Engineer: How does a binder grip a site where exposed hydrophobic side chains lie among acidic ones? The target is acyl carrier protein from Bacteroides, and we start from an 84-residue minibinder.

Target: MTDIKEFVTEYIQREYTVPEDVDIMTLNYIEAGYIDSMAFIQFISTIEDEYDIEFEVEDIENPKLRIVGKLIDFIQAKIDEQH

Starting design: SPNLTPEERERRAKLIRILERLIRKSDKPIPEIIIKAALKIAELTAEELTEEEREALIAVATKLTKVNGKALPEYTAKLKKALQ

Computed backbone of the complex, before any changes:
Amino acid sequence: MTDIKEFVTEYIQREYTVPEDVDIMTLNYIEAGYIDSMAFIQFISTIEDEYDIEFEVEDIENPKLRIVGKLIDFIQAKIDEQH
Amino acid sequence: SPNLTPEERERRAKLIRILERLIRKSDKPIPEIIIKAALKIAELTAEELTEEEREALIAVATKLTKVNGKALPEYTAKLKKALQ
């Protein structure tokens, strides 16, 4: 498995340019406009495949998934729960 | 010749399956971000959908009517129209 922080931050920076003066861990990538609704589901799909986990609707409702650092913690928790 | 690359087609198929999975099992209102994703996919690729993909998106639209009720009828109507 790829390091979660590395995977998530590289995905966002590979798809979008994040200014170096922005602390990426605090970024709300939905509100900032980096990822729209379709791209968000694509992002979730990519995470599910990489870590062999499954998000639920309740997870997607959680605003923590919209913030990079919190998403990383959430992915680790899902792995711990489902593996 | 289709407008989508093989990679784009596989990505679309995965997105439709994930959308159907998320919506099928929920008995609570579906988050707007999921509804907007479903609408966007249907609008972008309506003419190139396989019969299986089309049936999955129709099931999504039907479920949205039952779960979200009147709160989101215009999104449901747009999705059904895009799938005609």
């Amino acid at each position: 498995m790829t390091d979660i922080k590395e995977f998530v931050t590289e995905y966002i920076q590979r798809e979008y340019t994040v200014p170096e003066d922005v602390d990426i861990m605090t970024l709300n990538y939905i509100e900032a406009g980096y990822i729209d609704s379709m791209a968000f589901i694509q992002f979730i799909s990519t995470i599910e495949d990489e870590y062999d986990i499954e998000f639920e609707v309740e997870d997607i409702e959680n605003p923590k998934l919209r913030i990079v650092g919190k998403l990383i913690d959430f992915i680790q928790a899902k792995i711990d729960e489902q593996h | 010749s289709p407008n989508l690359t093989p990679e784009e087609r596989e990505r679309r198929a995965k997105l439709i399956r994930i959308l159907e999975r998320l919506i099928r099992k929920s008995d609570k209102p579906i988050p707007e971000i999921i509804i907007k994703a479903a609408l966007k996919i249907a609008e972008l690729t309506a003419e190139e959908l396989t019969e299986e993909e089309r049936e999955a998106l129709i099931a999504v639209a039907t479920k949205l009517t039952k779960v979200n009720g009147k709160a989101l009828p215009e999104y449901t109507a747009k999705l059904k129209k895009a799938l005609q």

Analyst: It has to cover greasy groups, such as the target's Met38, Ile41 and Ile60, while leaving nearby carboxylates with water or a polar partner. All structures here are computed, as is every verdict on binding; none is measured.

Engineer: What do the binder replacements Arg21Glu and Ile34Ser do?

Analyst: They are predicted to weaken binding sharply, and no reliable pose emerges. In helix 1, Arg21 forms salt bridges with the target's Glu48 and Glu54 and a hydrogen bond to its Phe55 backbone; glutamate would probably be repelled there. In helix 2, Ile34 covers the target's Ile60, which small, polar serine would do poorly.

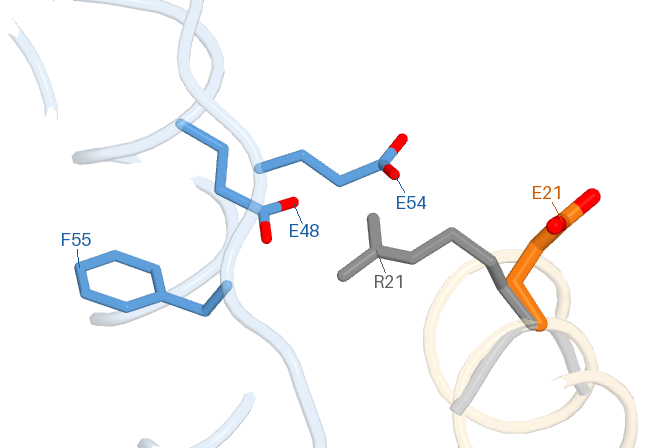
Arg21Glu is overlaid on the earlier pose near target Glu48, Glu54 and Phe55, with the old side chain gray, the new orange and target residues blue. Dashes in these pictures mark polar contacts in a single prediction; the description keeps to bonds found in a majority of the models.

Engineer: What about Lys14Leu, Leu15Ile and Ile18Val in helix 1?

Analyst: This candidate is predicted to strengthen binding and becomes the working design. Position 14 trades a salt bridge with target Asp49 for contact with Ser45. Ile15 keeps the target's Ile41 and Gln42 and adds Met38, while Val18 shifts from Ser45 to Ile41. Binder Arg11 also gains a hydrogen bond to Gln42. Better hydrophobic coverage may explain the gain, though no single replacement can claim it.

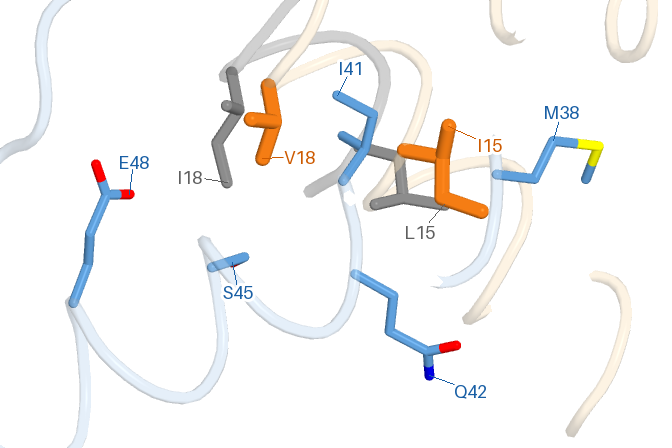
Leu15Ile and Ile18Val appear with target Met38, Ile41, Gln42 and Ser45.

Engineer: And Leu14Met with Lys40Ile?

Analyst: Binding is predicted to weaken. Met14 still meets target Ser45, and Ile40 still lies against Met38, but uncharged isoleucine cannot keep the lysine's salt bridge to Asp36. Binder Arg11 loses its hydrogen bond too, so the cost may be shared.

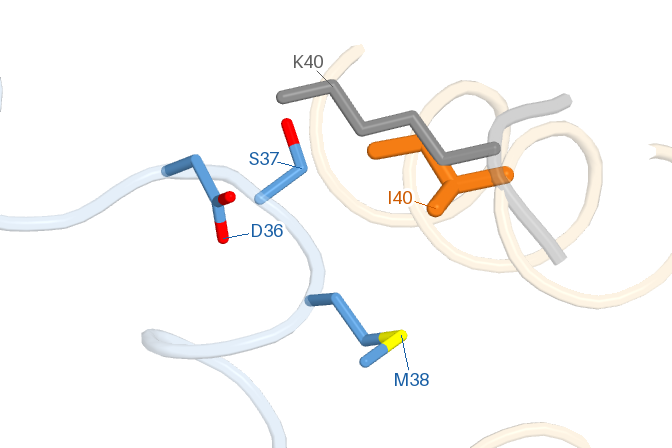
Lys40Ile is shown beside target Asp36, Ser37 and Met38.

Engineer: How do Ile15Leu, Ile33Ala and Lys40His fare?

Analyst: They are predicted to weaken it greatly. Leu15 lets go of target Met38, and His40 lacks the bridge to Asp36. In helix 2, Ile33 spans the target's Ile30, Ser37 and Phe40, whereas Ala33 meets only Ile41. Alanine is probably too short to cover that patch.

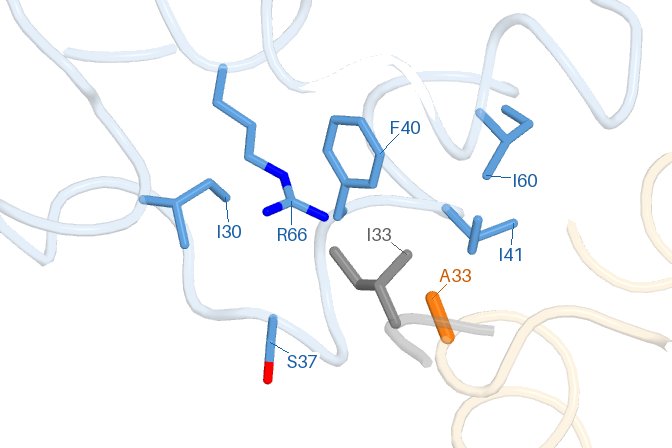
Ile33Ala is drawn with target Ile30, Ser37, Phe40 and Ile41.

Engineer: Suppose we take Lys28Glu, Lys36Arg and Ala37Ser?

Analyst: The prediction is much weaker binding, with no dependable placement. Loop residue Lys28 only grazes target Glu58, but glutamate would bring like charges together. Lys36 is peripheral. Ala37 nestles against the target's Ser37 and Met38, where a hydroxyl might be awkward to bury.

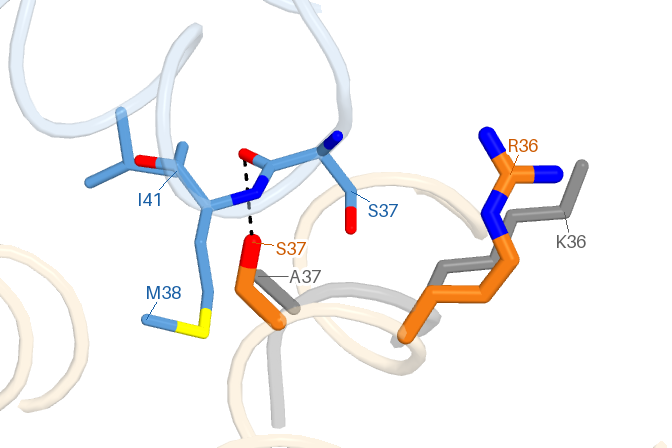
Ala37Ser and Lys36Arg are shown near target Ser37, Met38 and Ile41.

Engineer: What follows from Arg11Asn, Arg21His and Leu22Phe?

Analyst: Predicted binding weakens severely, and the pose is uncertain. Asparagine may fall short of target Gln42, and histidine, short and mostly neutral, is a poor substitute in Arg21's salt bridges. Phenylalanine could crowd the spot where Leu22 meets the target's Glu56 and Ile60.

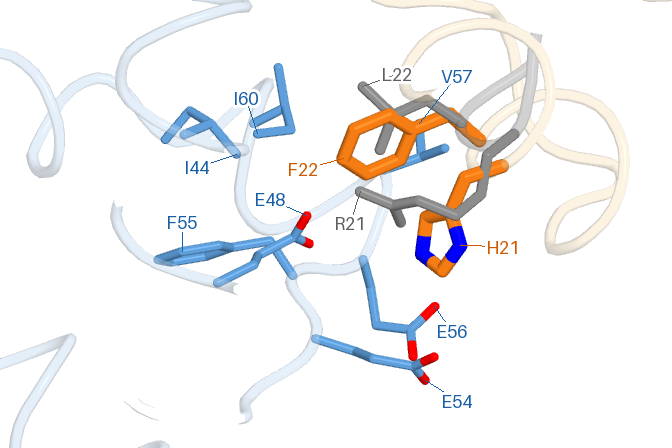
Leu22Phe and Arg21His appear with target Glu48, Glu54, Glu56 and Ile60.

Engineer: And Arg21Tyr paired with Ile34Asp?

Analyst: That pair is predicted to weaken binding drastically, leaving no credible complex. Tyrosine offers the target's glutamates no positive charge, and aspartate would put a carboxylate against its hydrophobic Ile60. Either could be responsible.

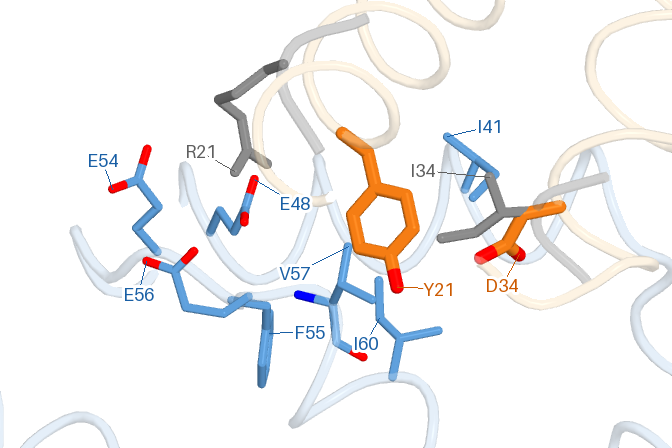
Arg21Tyr and Ile34Asp are laid onto the earlier pose near target Glu48, Glu54 and Ile60.

Engineer: What of Lys36Gln, Leu44Glu and Glu48Asp in the binder's helix 2, with Leu72Glu in helix 4?

Analyst: Together they are predicted to strengthen binding, so the working design takes all four. The contacts don't explain why. Position 36 brushes target Ser37 before and after, Glu44 now just skims Met38, and positions 48 and 72 still have no lasting partner. Binder Lys25 even loses a salt bridge to Glu54.

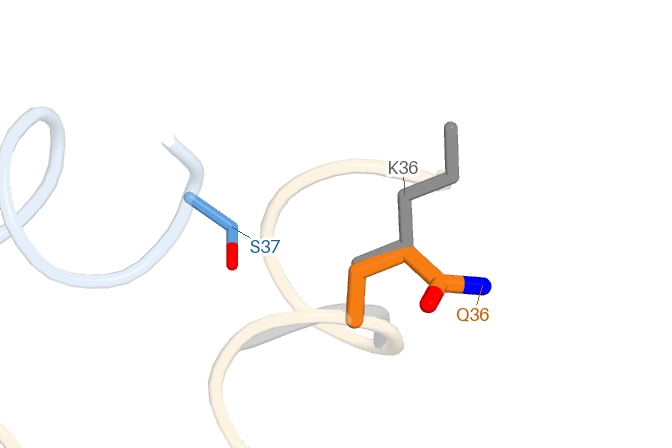
Lys36Gln is shown beside target Ser37.

Engineer: How about Leu14Ile, Ile15Ala, Leu19Pro and Ala37Leu?

Analyst: Binding is predicted to weaken substantially. Position 14 moves from target Ser45 to Gln42, and Ala15 retains only Met38. Pro19 still touches target Ile41, but proline tends to disrupt helices. Leu37 adds contact with that same isoleucine, yet the binder's Lys40 and Ile41 lose Met38, perhaps pushed away by the extra bulk.

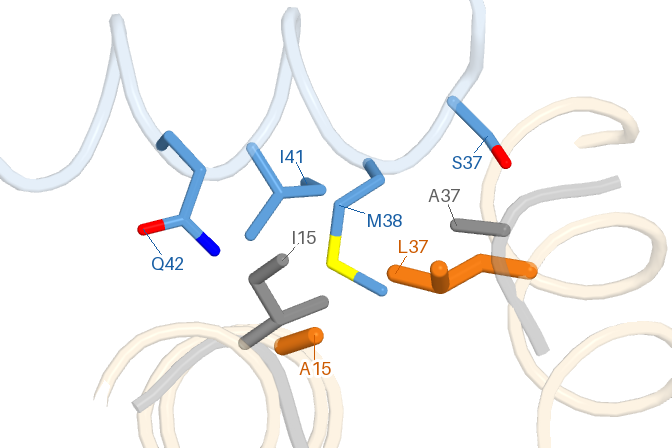
Ala37Leu and Ile15Ala appear with target Ser37, Met38, Ile41 and Gln42.

Engineer: And Ala37Leu with Arg21Ile?

Analyst: Far weaker binding is predicted, without a trustworthy pose. Isoleucine can form neither Arg21's salt bridges nor its hydrogen bond to the target backbone. Leucine may also overfill the space beside target Ser37 and Met38.

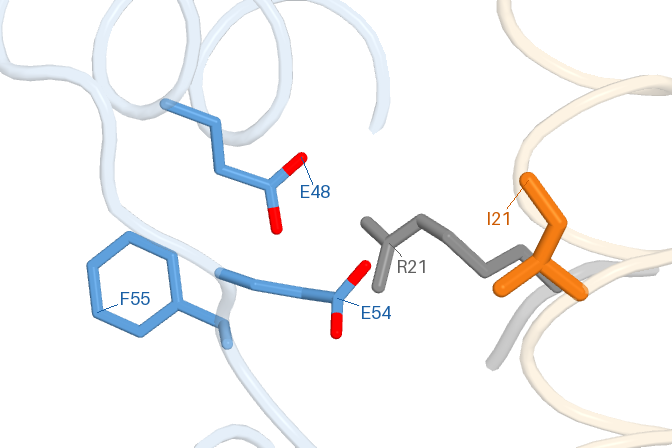
Arg21Ile is superimposed on the earlier pose by target Glu48, Glu54 and Phe55.

Engineer: What happens with Arg11His and Leu22Ile?

Analyst: They are predicted to weaken binding considerably. His11 preserves the hydrogen bond to target Gln42, while position 22 keeps Ile60 and exchanges Glu56 for Val57. The binder's Lys25 and Lys28 even gain salt bridges. So large a loss isn't evident from these contacts, though isoleucine's branching near the backbone may fit less well.

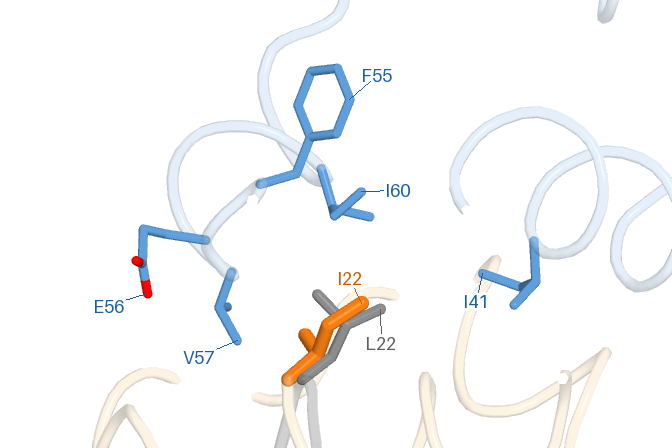
Leu22Ile is drawn among target Glu56, Val57 and Ile60.

Engineer: And Leu19Phe, Leu22Asn and Lys28Arg?

Analyst: This candidate is also predicted to weaken binding greatly. Phe19 scarcely reaches target Ile41, which leucine covers. Asn22 leaves Glu56 and Ile60 to hydrogen-bond with the Val57 backbone, and binder Arg21 loses its bond to Phe55. Arg28 adds a salt bridge to target Glu61, but the lost hydrophobic packing seems to outweigh it.

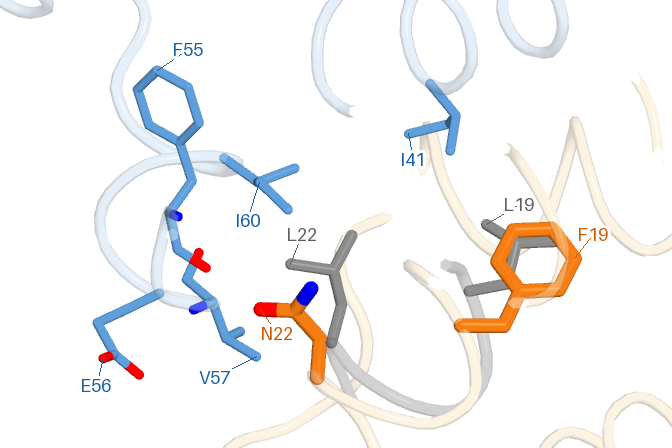
Leu22Asn and Leu19Phe are shown with target Ile41, Val57 and Ile60.

Engineer: What about Arg11Ile, Arg21His, Leu22His and Lys28Arg?

Analyst: Predicted binding weakens steeply, and the binder finds no convincing position. Isoleucine's side chain cannot hydrogen-bond to target Gln42, and the histidines replace both the bridging arginine and the leucine against Ile60. Any effect of Arg28 is obscured.

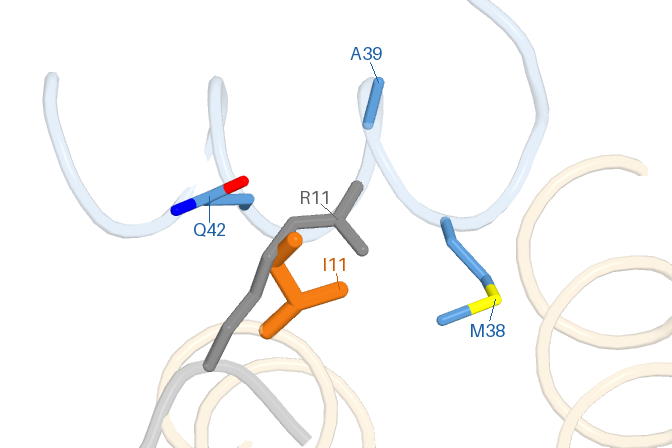
Arg11Ile is overlaid on the earlier pose near target Met38, Ala39 and Gln42.

Engineer: How does the set Val18Gln, Leu22His, Ile23Val and Lys28Leu compare?

Analyst: It is predicted to weaken binding. Polar Gln18 leaves target Ile41 for Ser45, and His22 keeps Ile60 but loses Glu56. Val23 gives up a faint touch on Val57, while Leu28 still rests on Glu58. Binder Arg21 loses its hydrogen bond to Phe55, suggesting that its neighbors help position it.

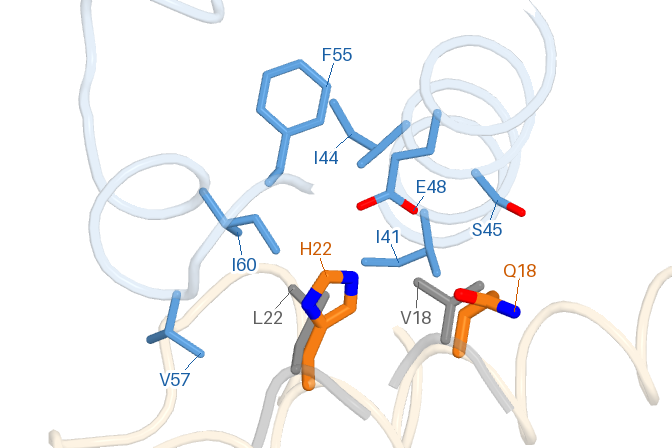
Leu22His and Val18Gln appear with target Ile41, Ser45 and Ile60.

Engineer: And Ile15Arg, Arg21His, Ile33Asn and Lys40Ala?

Analyst: The prediction is greatly weakened binding with an unresolved pose. Charged or polar groups replace the isoleucines covering the target's Met38, Ile41 and Phe40, while the partners of its Glu48, Glu54 and Asp36 disappear. Both kinds of complementarity probably suffer.

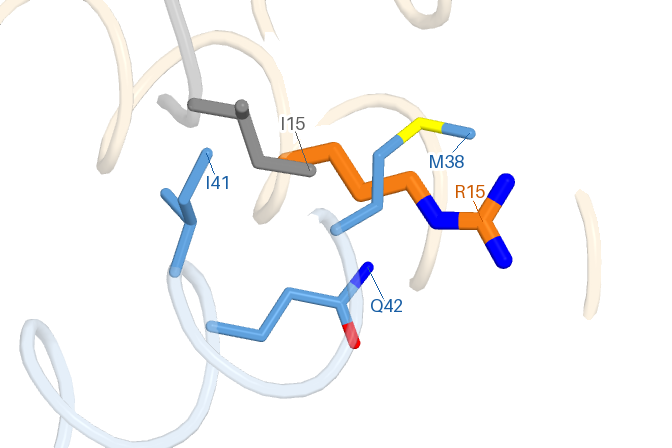
Ile15Arg is shown against target Met38, Ile41 and Gln42.

Engineer: What do Arg21Tyr, Ser26Arg, Ala37Arg and Glu44Gln give?

Analyst: Much weaker predicted binding, and no firm arrangement. Long arginines replace small residues lying against the target, Ser26 at Val57 and Ala37 at Ser37 and Met38, so crowding is plausible. Position 21 loses its charge as well, while 44 is marginal to the interface.

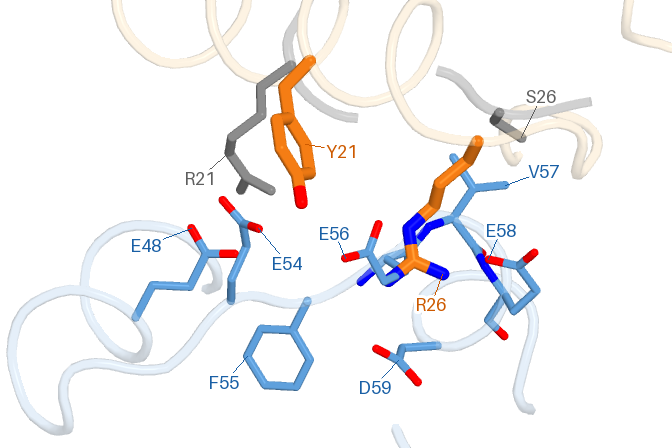
Arg21Tyr and Ser26Arg are placed on the earlier pose near target Glu48, Glu54 and Val57.

Engineer: And Ile15Glu, Val18Gln, Arg21His and Lys40Asn?

Analyst: These are predicted to weaken binding heavily, with no settled pose. Burying glutamate and glutamine against target Ile41 would likely be costly, and the salt bridges from positions 21 and 40 would probably go too.

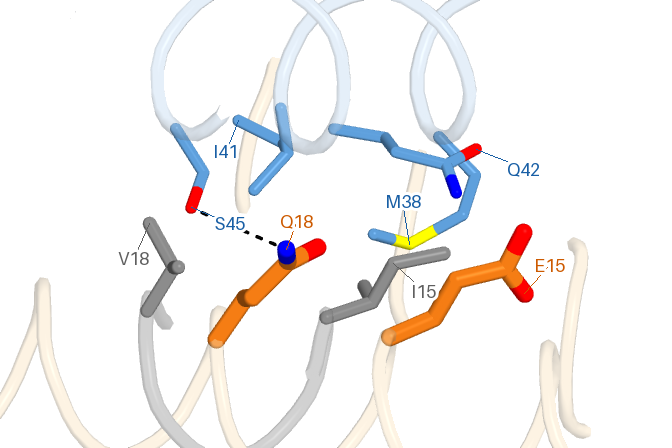
Ile15Glu and Val18Gln are drawn with target Met38, Ile41, Gln42 and Ser45.

Engineer: What about Leu14Arg, Val18Ile and Gln36Lys?

Analyst: Binding is predicted to weaken by a wide margin. Arg14 only skirts the target's Ser45, Thr46 and Asp49, forming no salt bridge. Ile18 moves from target Ile41 to Ile44 and Ser45, and binder Arg11 loses its hydrogen bond. Position 36 stays peripheral. Helix 1 may seat better with leucine at 14 and the smaller valine at 18.

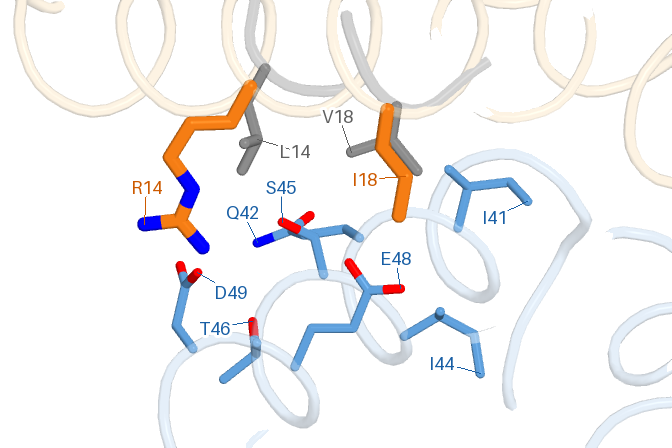
Val18Ile and Leu14Arg appear beside target Ile41, Ile44, Ser45 and Asp49.

Engineer: And Leu19Ile with Lys28Arg?

Analyst: The pair is predicted to strengthen binding and joins the working design. Ile19 maintains contact with target Ile41. Arg28 keeps Glu58 and adds a salt bridge to Glu61, plausibly through its longer reach. Binder Arg12 now meets Met38 and Lys25 bridges to Glu54, although Lys40 loses its bridge to Asp36. The two replacements' contributions can't be separated.

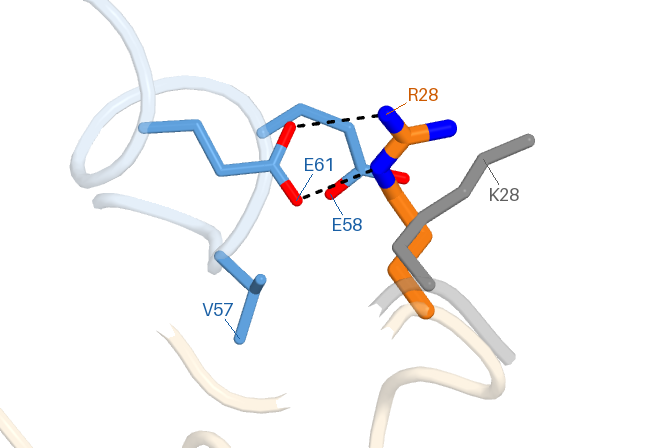
Lys28Arg is shown with target Val57, Glu58 and Glu61.

Engineer: Which design is best overall?

Analyst: That one, with a confidently modelled interface and far stronger predicted binding than the start. It carries Lys14Leu, Leu15Ile, Ile18Val, Leu19Ile, Lys28Arg, Lys36Gln, Leu44Glu, Glu48Asp and Leu72Glu.

Final design: SPNLTPEERERRALIIRVIERLIRKSDRPIPEIIIQAALKIAEETAEDLTEEEREALIAVATKLTKVNGKAEPEYTAKLKKALQ

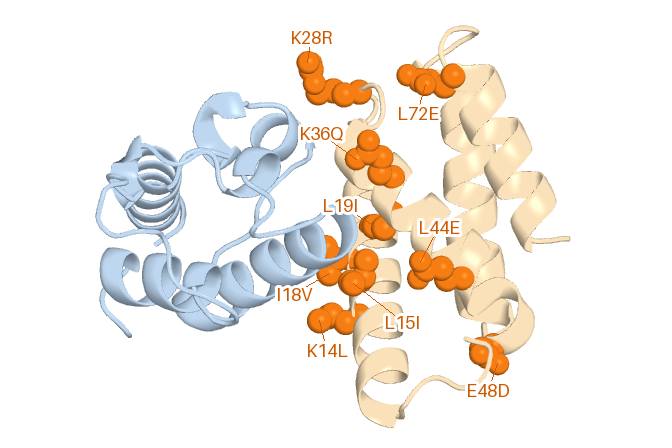
The final complex shows the target in pale blue and the binder in pale orange, with side chains that differ from the start as orange spheres.

Engineer: So what does this target want?

Analyst: The predictions favor compact aliphatic side chains over its hydrophobic surface: binder Ile15, Val18 and Ile19 on target Ile41, Ile33 on Phe40, Ile34 on Ile60, and small Ala37 beside Met38. Leucine is preferred at 22, against Glu56. Around that core they favor long, positive side chains: Arg21 for the target's Glu48, Glu54 and Phe55 backbone, Lys25 for Glu54, Arg28 for Glu61, and Arg11 for Gln42.

They disfavor losing Arg21, since every candidate without it lacks a reliable pose, and they argue against polar groups in the core, proline within helix 1 and extra bulk at 37. Added salt bridges don't appear to rescue poor packing. Because replacements always come in groups, each of these preferences remains an inference.